# Antibody substitutions against a CooT nickel-binding protein

The target is a small nickel-binding protein of the CooT family. The site spans several strands and loops rich in charged side chains.

Target sequence: MCLSKVYLREEGKDRLMVEEATRIAIGNDGTIEISSMFDENKNIHNCFIKEIDFIKSCTILGRKEDI

Starting antibody Fv, heavy-chain and light-chain variable domains: VH: QVQLVQSGAEVKKPGASVKLSCKASGYTFTNIYINWVRQAPGQGLEWIGRINLKNGGTSYAQKFQGRATLTADESTSTAYMELSSLRSEDTAVYFCARPYSDDDPRIFAYWGQGTLVTVSS VL: DIQMTQSPSSLSASVGDRVTITCRASQSTDSNVNWYQQKPGKAPKLLIYATDYLQSGVPSRFSGSGSGTDFTLTISSLQPEDFATYYCQQYHRGRATFGQGTKVEIK

The two are predicted to dock like this:
């Protein structure tokens, strides 16, 4: 089982959103769907996957800018 | 505007149950988290539990597991908290609270006005 | 459940003083500590979220810091409207816990 921390990078800071993610997917509407081992699944809107670090087992999300 | 409107004050005898309501309005997100927090007179804040209004998923503080029951009615955007086997120590103001959105359900940004529950013999 | 221990339990200070309130978690929370202000008869009000993010509409004299198990709320120059009780709150694995509160009183 591969667990990942998921952070949201916002205002130059990384905020932990999910500590033990088991699945990260992009939904049909672009929402980031995150399955969590010890909490309910989450949907994070208006964001994108910015970075995945396989050695540190973490994923960084970024906010989509207004168009 | 996001609003949380709670049911009116309750007076109960020991051993009874109480069921409180919290109606949420002013949002369109599909996942809605409602947290329940109480405060006994002169005491601090105590988290009871959380419910997702969309899917009914719950989490409870260890102290309240087995005594508190959180339920929801998605069609009316209303969360309910039932506390059984009431004791005088359960006298408190009961708040509901929610986050900005489902992006971070951990942050209690909006609070209801509170419901006083008095348990007396 | 993670225990949150605040100190001090109460303090007296003068307008203009710098006030520091600390909160210690029984285990690491990875910067998911929030701070609330509560005045008598009112619901709590969010001040700081995720350790050091200032909530919209909250004066800049409020700030948060910390990491691991140790977290701090600072009021850089206490104002008359800041007399209240302050609470820290963590969230871990679907459960939240509040500290016991710190009452800030005027000298």
């Amino acid at each position: 089982m591969c667990l990942s921390k998921v952070y949201l990078r916002e205002e130059g800071k990384d905020r932990l959103m999910v500590e033990e993610a088991t699945r990260i997917a992009i939904g049909n509407d672009g929402t980031i769907e995150i399955s969590s081992m010890f909490d309910e699944n989450k949907n994070i809107h208006n964001c994108f996957i910015k970075e995945i670090d396989f050695i540190k087992s973490c994923t960084i999300l970024g906010r989509k800018e207004d168009i | 505007q996001v609003q949380l409107v709670q049911s009116g004050a309750e007076v109960k005898k020991p051993g009874a149950s109480v069921k409180l309501s919290c109606k949420a309005s002013g949002y369109t997100f599909t996942n809605i988290y409602i947290n329940w927090v109480r405060q006994a007179p002169g005491q601090g804040l105590e988290w009871i539990g959380r419910i997702n209004l969309k899917n009914g998923g719950t989490s409870y503080a260890q102290k309240f597991q087995g005594r508190a029951t959180l339920t929801a009615d998605e069609s009316t955007s209303t969360a309910y908290m039932e506390l059984s086997s009431l004791r005088s120590e359960d006298t408190a103001v009961y708040f509901c609270a929610r986050p900005y959105s489902d992006d971070d359900p951990r942050i209690f940004a909006y609070w209801g006005q509170g419901t006083l529950v008095t348990v007396s013999s | 459940d993670i225990q949150m221990t605040q100190s001090p339990s109460s303090l007296s200070a003068s307008v203009g003083d710098r006030v520091t309130i600390t909160c210690r978690a029984s285990q690491s929370t990875d910067s998911n500590v929030n701070w609330y202000q509560q005045k008598p008869g009112k619901a709590p009000k969010l001040l700081i979220y995720a350790t050091d993010y200032l909530q919209s509409g909250v004066p800049s004299r409020f700030s948060g810091s910390g990491s691991g198990t140790d977290f701090t709320l600072t009021i850089s120059s206490l104002q008359p409207e800041d007399f209240a009780t302050y609470y820290c709150q963590q969230y871990h694995r679907g459960r939240a816990t509040f500290g016991q509160g710190t009452k800030v009183e005027i000298k």

Numbering runs sequentially along each chain. All structures and binding effects here are inferred by computation, not observed. Each trial is compared with the working design, initially the starting antibody, which only a predicted improvement replaces.

## Trial 1: heavy-chain Y33N, light-chain Y91L

Imagine the antibody with only these two substitutions. How would its affinity compare?

It is predicted to be lower. Heavy-chain Y33 in CDR-H1 lies against and hydrogen-bonds to target E40, while light-chain Y91 in CDR-L3 hydrogen-bonds to target D39. Leucine cannot make that bond, but the variant has no reliable pose, so the cause is uncertain.

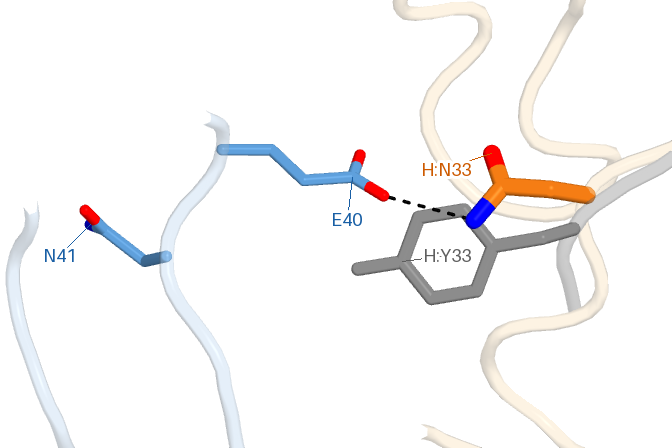
Heavy-chain Y33N near target E40 and N41, with the old side chain gray, the new one orange and target residues blue. Throughout, dashed lines are the polar contacts of just the one model drawn; some don't hold up in repeat predictions, and the text doesn't count them.

## Trial 2: heavy-chain D104P, light-chain Y91F

With this pair, would the antibody hold the target more firmly?

No, far less firmly, by prediction. Heavy-chain D104 in CDR-H3 forms a salt bridge with target R15 and touches M17. Proline removes the charge and constrains the backbone, while phenylalanine lacks the hydroxyl that bonds to target D39. No dependable pose emerges to separate these effects.

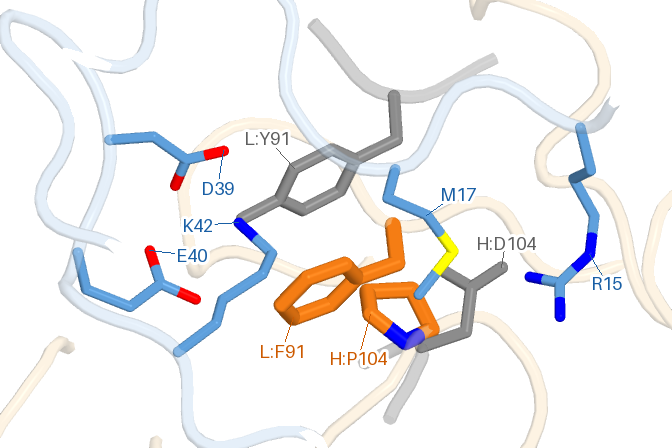
Heavy-chain D104P and light-chain Y91F near target R15, M17, D39, E40 and K42.

## Trial 3: heavy-chain N31S, Y33V, N55S

For binding, are these substitutions worth keeping?

Predicted binding is about unchanged, so they are left behind. Heavy-chain N31 only grazes target N43, and position 55 grazes target E40 before and after. Valine gives up Y33's hydrogen bond to E40 and most of its contact, suggesting that the tyrosine is dispensable.

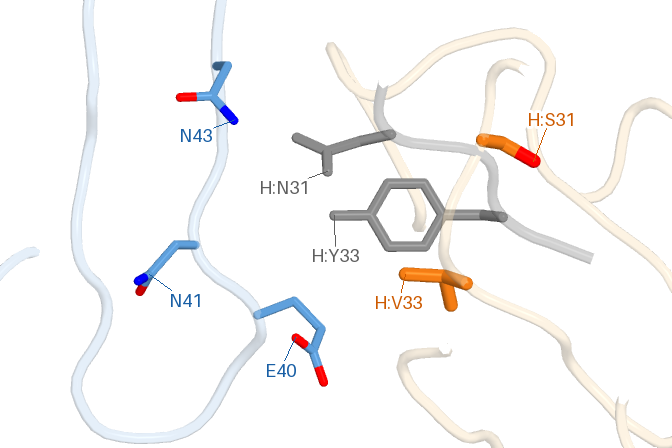
Heavy-chain Y33V and N31S near target E40, N41 and N43.

## Trial 4: heavy-chain D102E, light-chain R93M

Is this pair likely to hurt the interaction?

Yes, it is predicted to hurt. Heavy-chain D102 only brushes target N43 and H45, whereas light-chain R93 in CDR-L3 pairs with target E20 and rests against F38. Methionine cannot supply that salt bridge, a plausible cost, though the variant's placement is too uncertain to confirm it.

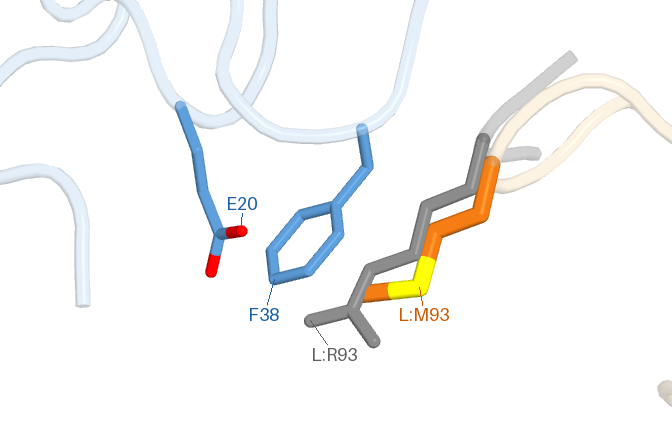
Light-chain R93M near target E20 and F38.

## Trial 5: heavy-chain G57R, light-chain Y53N

Is this pair beneficial, detrimental or neutral?

Neutral, by prediction. Heavy-chain position 57 in CDR-H2 just brushes target E40 either way. Light-chain Y53 in CDR-L2 lies against target K13 and R15 and bonds to the E10 and K13 backbone, while asparagine only grazes K13. The contacts do not explain why this loss costs so little.

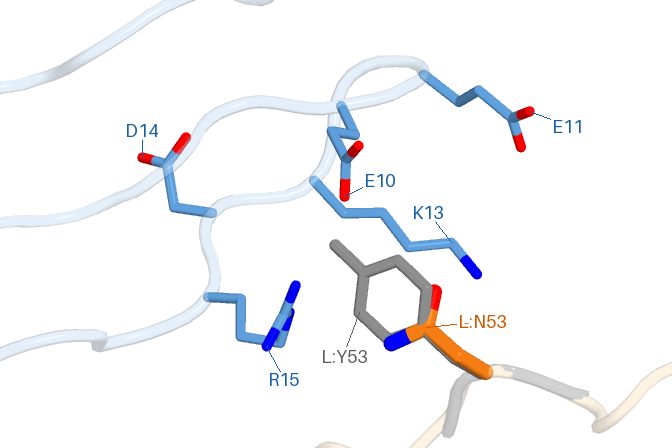
Light-chain Y53N near target E10, K13 and R15.

## Trial 6: heavy-chain R50P, D103I, light-chain Y53R

Should these substitutions enhance or reduce affinity?

They are expected to reduce it. Heavy-chain R50 in CDR-H2 forms salt bridges with target D39 and E40. Heavy-chain D103 pairs with target R63, touches I44 and bonds to the H45 backbone. Both charges disappear, and light-chain Y53R adds a positive charge where tyrosine meets target K13 and R15. Without a trustworthy pose, any could be responsible.

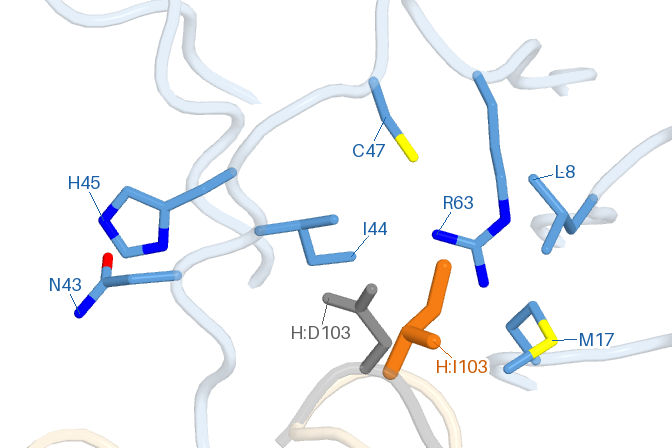
Heavy-chain D103I near target I44, H45 and R63.

## Trial 7: heavy-chain N55K, D103E

Picture the working design with just this pair changed. How does its affinity compare?

It is predicted to be higher, and this becomes the working design. Heavy-chain E103 keeps aspartate's contacts with target I44, R63 and the H45 backbone, and also rests against H45. Neighboring heavy-chain D102 gains a hydrogen bond to target N43. Heavy-chain K55 merely grazes target N41, so glutamate's longer reach is the likelier explanation, though it is not tested alone.

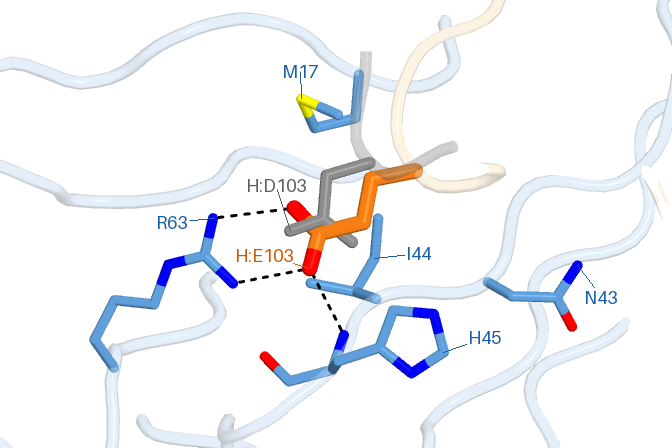
Heavy-chain D103E near target N43, I44, H45 and R63.

## Trial 8: heavy-chain Y33N, G57E, Y100N

Would these substitutions give a firmer hold?

Yes, a firmer hold is predicted, and all three carry forward. In the working design, heavy-chain Y33 only leans on target E40, whereas asparagine's amide hydrogen-bonds to it. Positions 57 and 100 make no lasting target contact. Heavy-chain D104 gains contact with target R15, while D102 loses target N43. Y33N also appears in trial 1, so its value may depend on the accompanying residues.

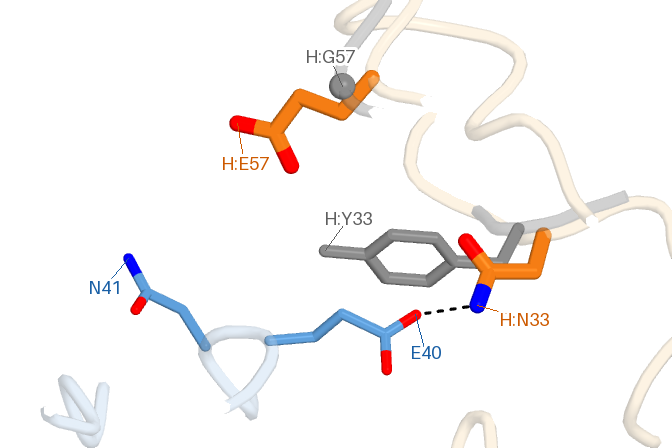
Heavy-chain Y33N and G57E near target E40 and N41.

## Trial 9: heavy-chain D104S, I107A, light-chain Y91I

Keep or toss this set, as far as binding goes?

Toss it, as predicted binding worsens. Heavy-chain S104 trades aspartate's contacts with target R15 and M17 for a backbone bond to K42, and A107 loses a faint touch on R15. Light-chain I91 gives up the hydrogen bond that tyrosine now makes to target E40. The pose shifts, and heavy-chain R50 loses its E40 salt bridge.

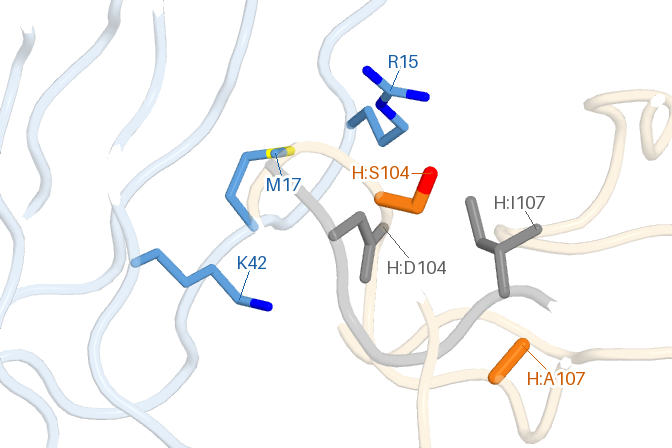
Heavy-chain D104S and I107A near target R15, M17 and K42.

## Trial 10: heavy-chain K55E, E103D, light-chain G94D

Are these substitutions likely to harm the interaction?

Yes, the predicted harm is large. Heavy-chain D103 loses the salt bridge with target R63, and E55 only brushes target N41. Light-chain G94 in CDR-L3 bonds through its backbone to target D39. Aspartate loses that bond and brings negative charge beside target D39 and E40, where repulsion plausibly contributes.

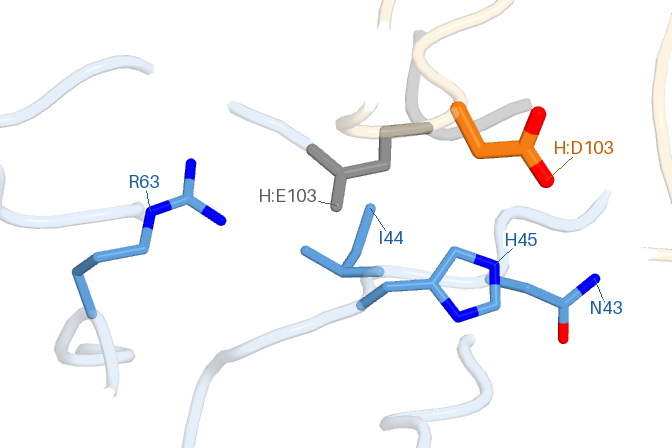
Heavy-chain E103D near target N43, I44, H45 and R63.

## Trial 11: heavy-chain N33Y, P99I, I107A

Which describes this set: beneficial, detrimental or neutral?

Strongly detrimental, by prediction. Heavy-chain Y33 lies against target D39 and E40 without asparagine's hydrogen bond, I99 newly meets E40, and A107 makes no lasting contact. The pose shifts, and heavy-chain D104 and R106 lose contact with target M17. Added bulk near E40 may displace CDR-H3.

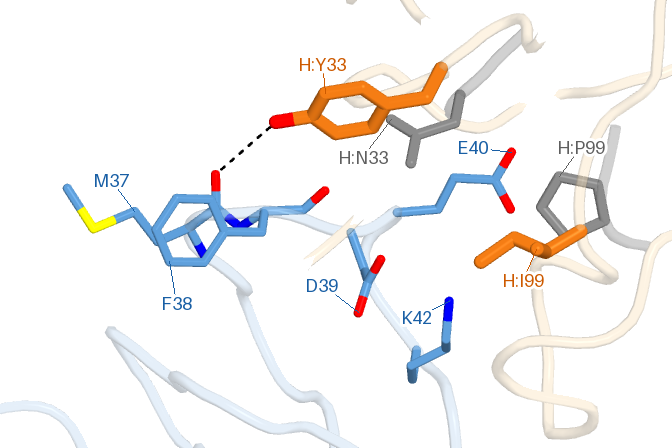
Heavy-chain N33Y and P99I near target D39 and E40, with the old binder laid onto the new pose.

## Trial 12: heavy-chain F29L, R50D

Is this pair expected to raise or lower affinity?

It is expected to lower it sharply. Heavy-chain position 29 makes no steady target contact either way. R50D removes a salt bridge with target E40 and puts an acid in its place, and several contacts with target R15 also vanish. The charge reversal is the likelier cause, though F29L could disturb CDR-H1 internally.

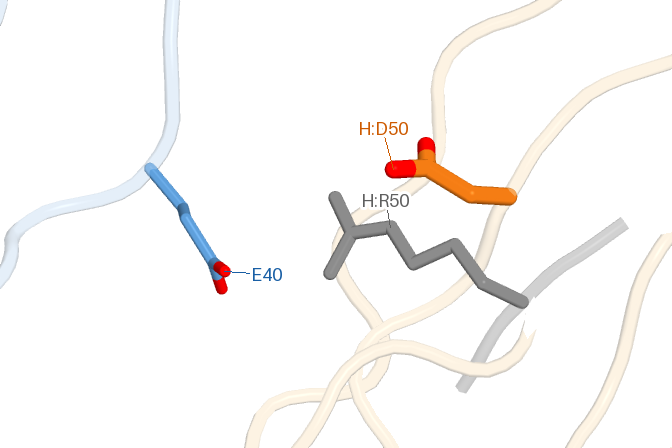
Heavy-chain R50D near target E40.

## Trial 13: heavy-chain E103D, P105D, light-chain Y91H

Suppose only these three positions change. How would affinity compare?

It is predicted to fall. Heavy-chain D103 keeps target R63 this time but loses H45. Heavy-chain P105 rests against target E40 and K42, and aspartate there pairs with K42 while sitting near the like-charged E40. Light-chain H91 loses tyrosine's bond to E40. The new salt bridge apparently cannot offset these costs.

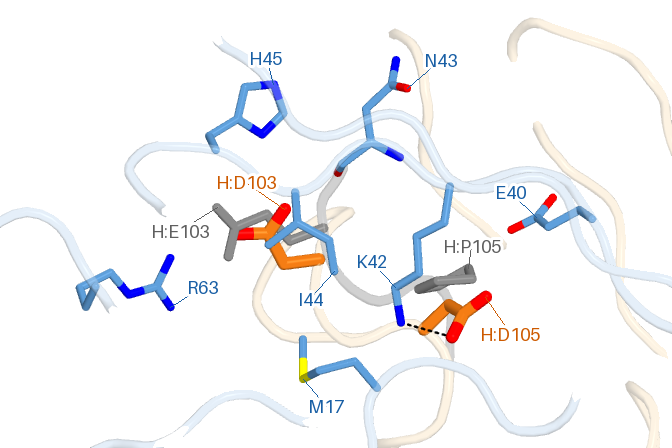
Heavy-chain E103D and P105D near target E40, K42, H45 and R63.

## Trial 14: heavy-chain R106E, light-chain Y49R, D52E

Would the antibody grip more firmly with these substitutions?

No, a looser grip is predicted. Heavy-chain E106 in CDR-H3 turns arginine's like-charge encounter with target K42 into a salt bridge, but loses M17 and the L16 backbone. Light-chain framework Y49 lies against target R15, where arginine probably introduces repulsion. Light-chain E52 keeps the salt bridge with target K13 but loses aspartate's other contacts there.

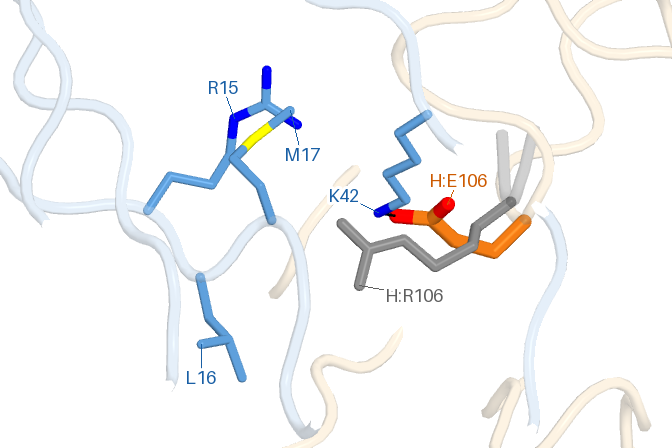
Heavy-chain R106E near target R15, L16, M17 and K42.

## Trial 15: heavy-chain D104G, I107A, light-chain Y91L

For binding, should this set stay or go?

It stays, since predicted binding improves. Heavy-chain G104 replaces the salt bridge to target R15 with a backbone hydrogen bond. Heavy-chain A107 makes no steady contact, and light-chain L91 leaves target E40 and just grazes E19. The pose shifts: heavy-chain N33 gains contacts with E40, while R50 trades E40 for the target F38 backbone.

Trial 9 shares I107A, so the difference lies in glycine versus serine, leucine versus isoleucine, or both. Glycine's flexibility may let CDR-H3 settle against the target.

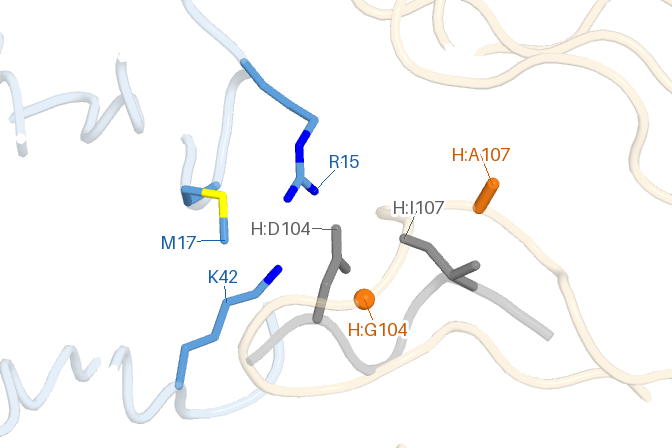
Heavy-chain D104G and I107A near target R15, M17 and K42.

## Trial 16: heavy-chain I32F, light-chain D30N, Y53H

Is the interaction likely to suffer from these substitutions?

Yes, severely, by prediction. Heavy-chain I32 fits against target E40, which phenylalanine hardly reaches. Light-chain D30 in CDR-L1 pairs with target K5, whereas neutral asparagine bonds to E19 instead. Light-chain H53 engages target R15 but loses K13. The pose shifts and heavy-chain N33 loses a hydrogen bond to E40, so the cost may be spread across the interface.

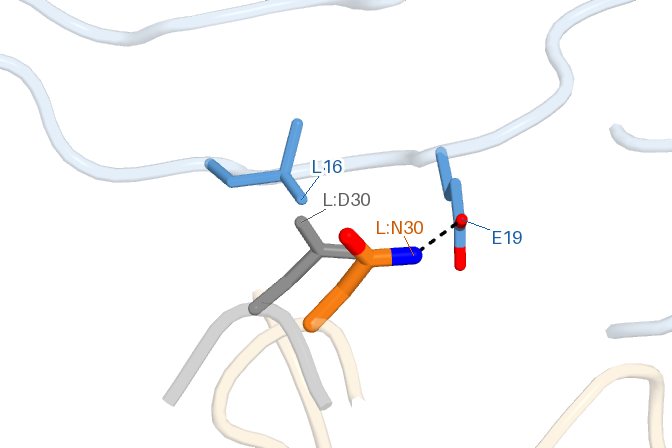
Light-chain D30N near target L16 and E19, with the old binder laid onto the new pose.

## Trial 17: heavy-chain E103Y, R106L, light-chain R93N

Would you call this set beneficial, detrimental or neutral?

It is predicted to be highly detrimental. Heavy-chain E103 pairs with target R63, heavy-chain R106 now pairs with target E19 and D39, and light-chain R93 pairs with target E20. The uncharged replacements cannot form these salt bridges, a likely explanation, although no credible pose is available to check it.

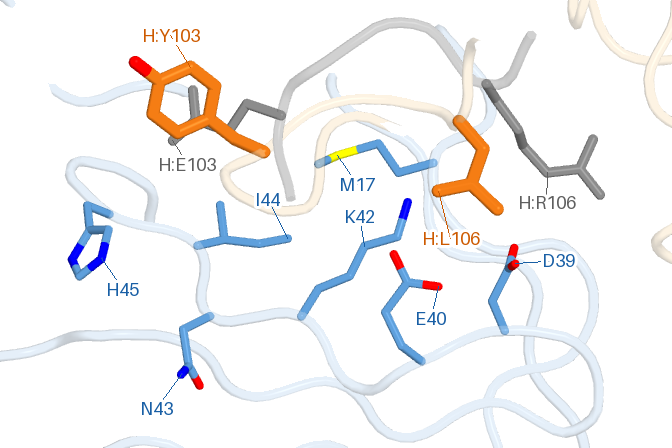
Heavy-chain E103Y and R106L near target D39, I44 and H45.

## What this target wants from a binder

The best design comes from trial 15. It has a confidently modelled interface and is predicted to bind far better than the start. It carries heavy-chain Y33N, N55K, G57E, Y100N, D103E, D104G and I107A, plus light-chain Y91L.

Final sequence: VH: QVQLVQSGAEVKKPGASVKLSCKASGYTFTNININWVRQAPGQGLEWIGRINLKKGETSYAQKFQGRATLTADESTSTAYMELSSLRSEDTAVYFCARPNSDEGPRAFAYWGQGTLVTVSS VL: DIQMTQSPSSLSASVGDRVTITCRASQSTDSNVNWYQQKPGKAPKLLIYATDYLQSGVPSRFSGSGSGTDFTLTISSLQPEDFATYYCQQLHRGRATFGQGTKVEIK

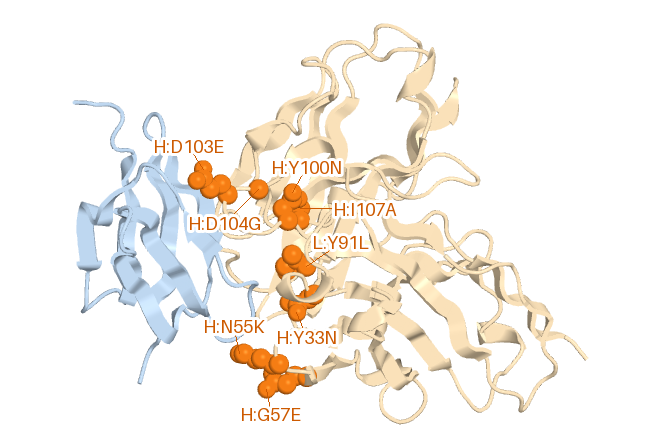
The final complex, with the target pale blue, the binder pale orange and side chains that differ from the start as orange spheres.

The predictions favor matching charge patch by patch. Acids at heavy-chain 103 and light-chain 30 and 52 meet target R63, K5 and K13, respectively, with glutamate apparently best at 103. Arginines at heavy-chain 106 and light-chain 93 meet target E19, D39 and E20.

Around target E40, they favor heavy-chain I32, P99 and a hydrogen-bonding N33, with R50 bonding to the nearby F38 backbone. Target R15 takes backbone bonds from heavy-chain E103 and a flexible G104, and lies against light-chain Y49, A50 and Y53, though position 53 tolerates asparagine in one trial.

Because every trial combines substitutions, each preference is an inference. The predictions argue against adding acids beside target D39 and E40, adding positive charge beside R15, putting proline at heavy-chain 104, or stripping the charges from heavy-chain 103 and 106 and light-chain 30 and 93.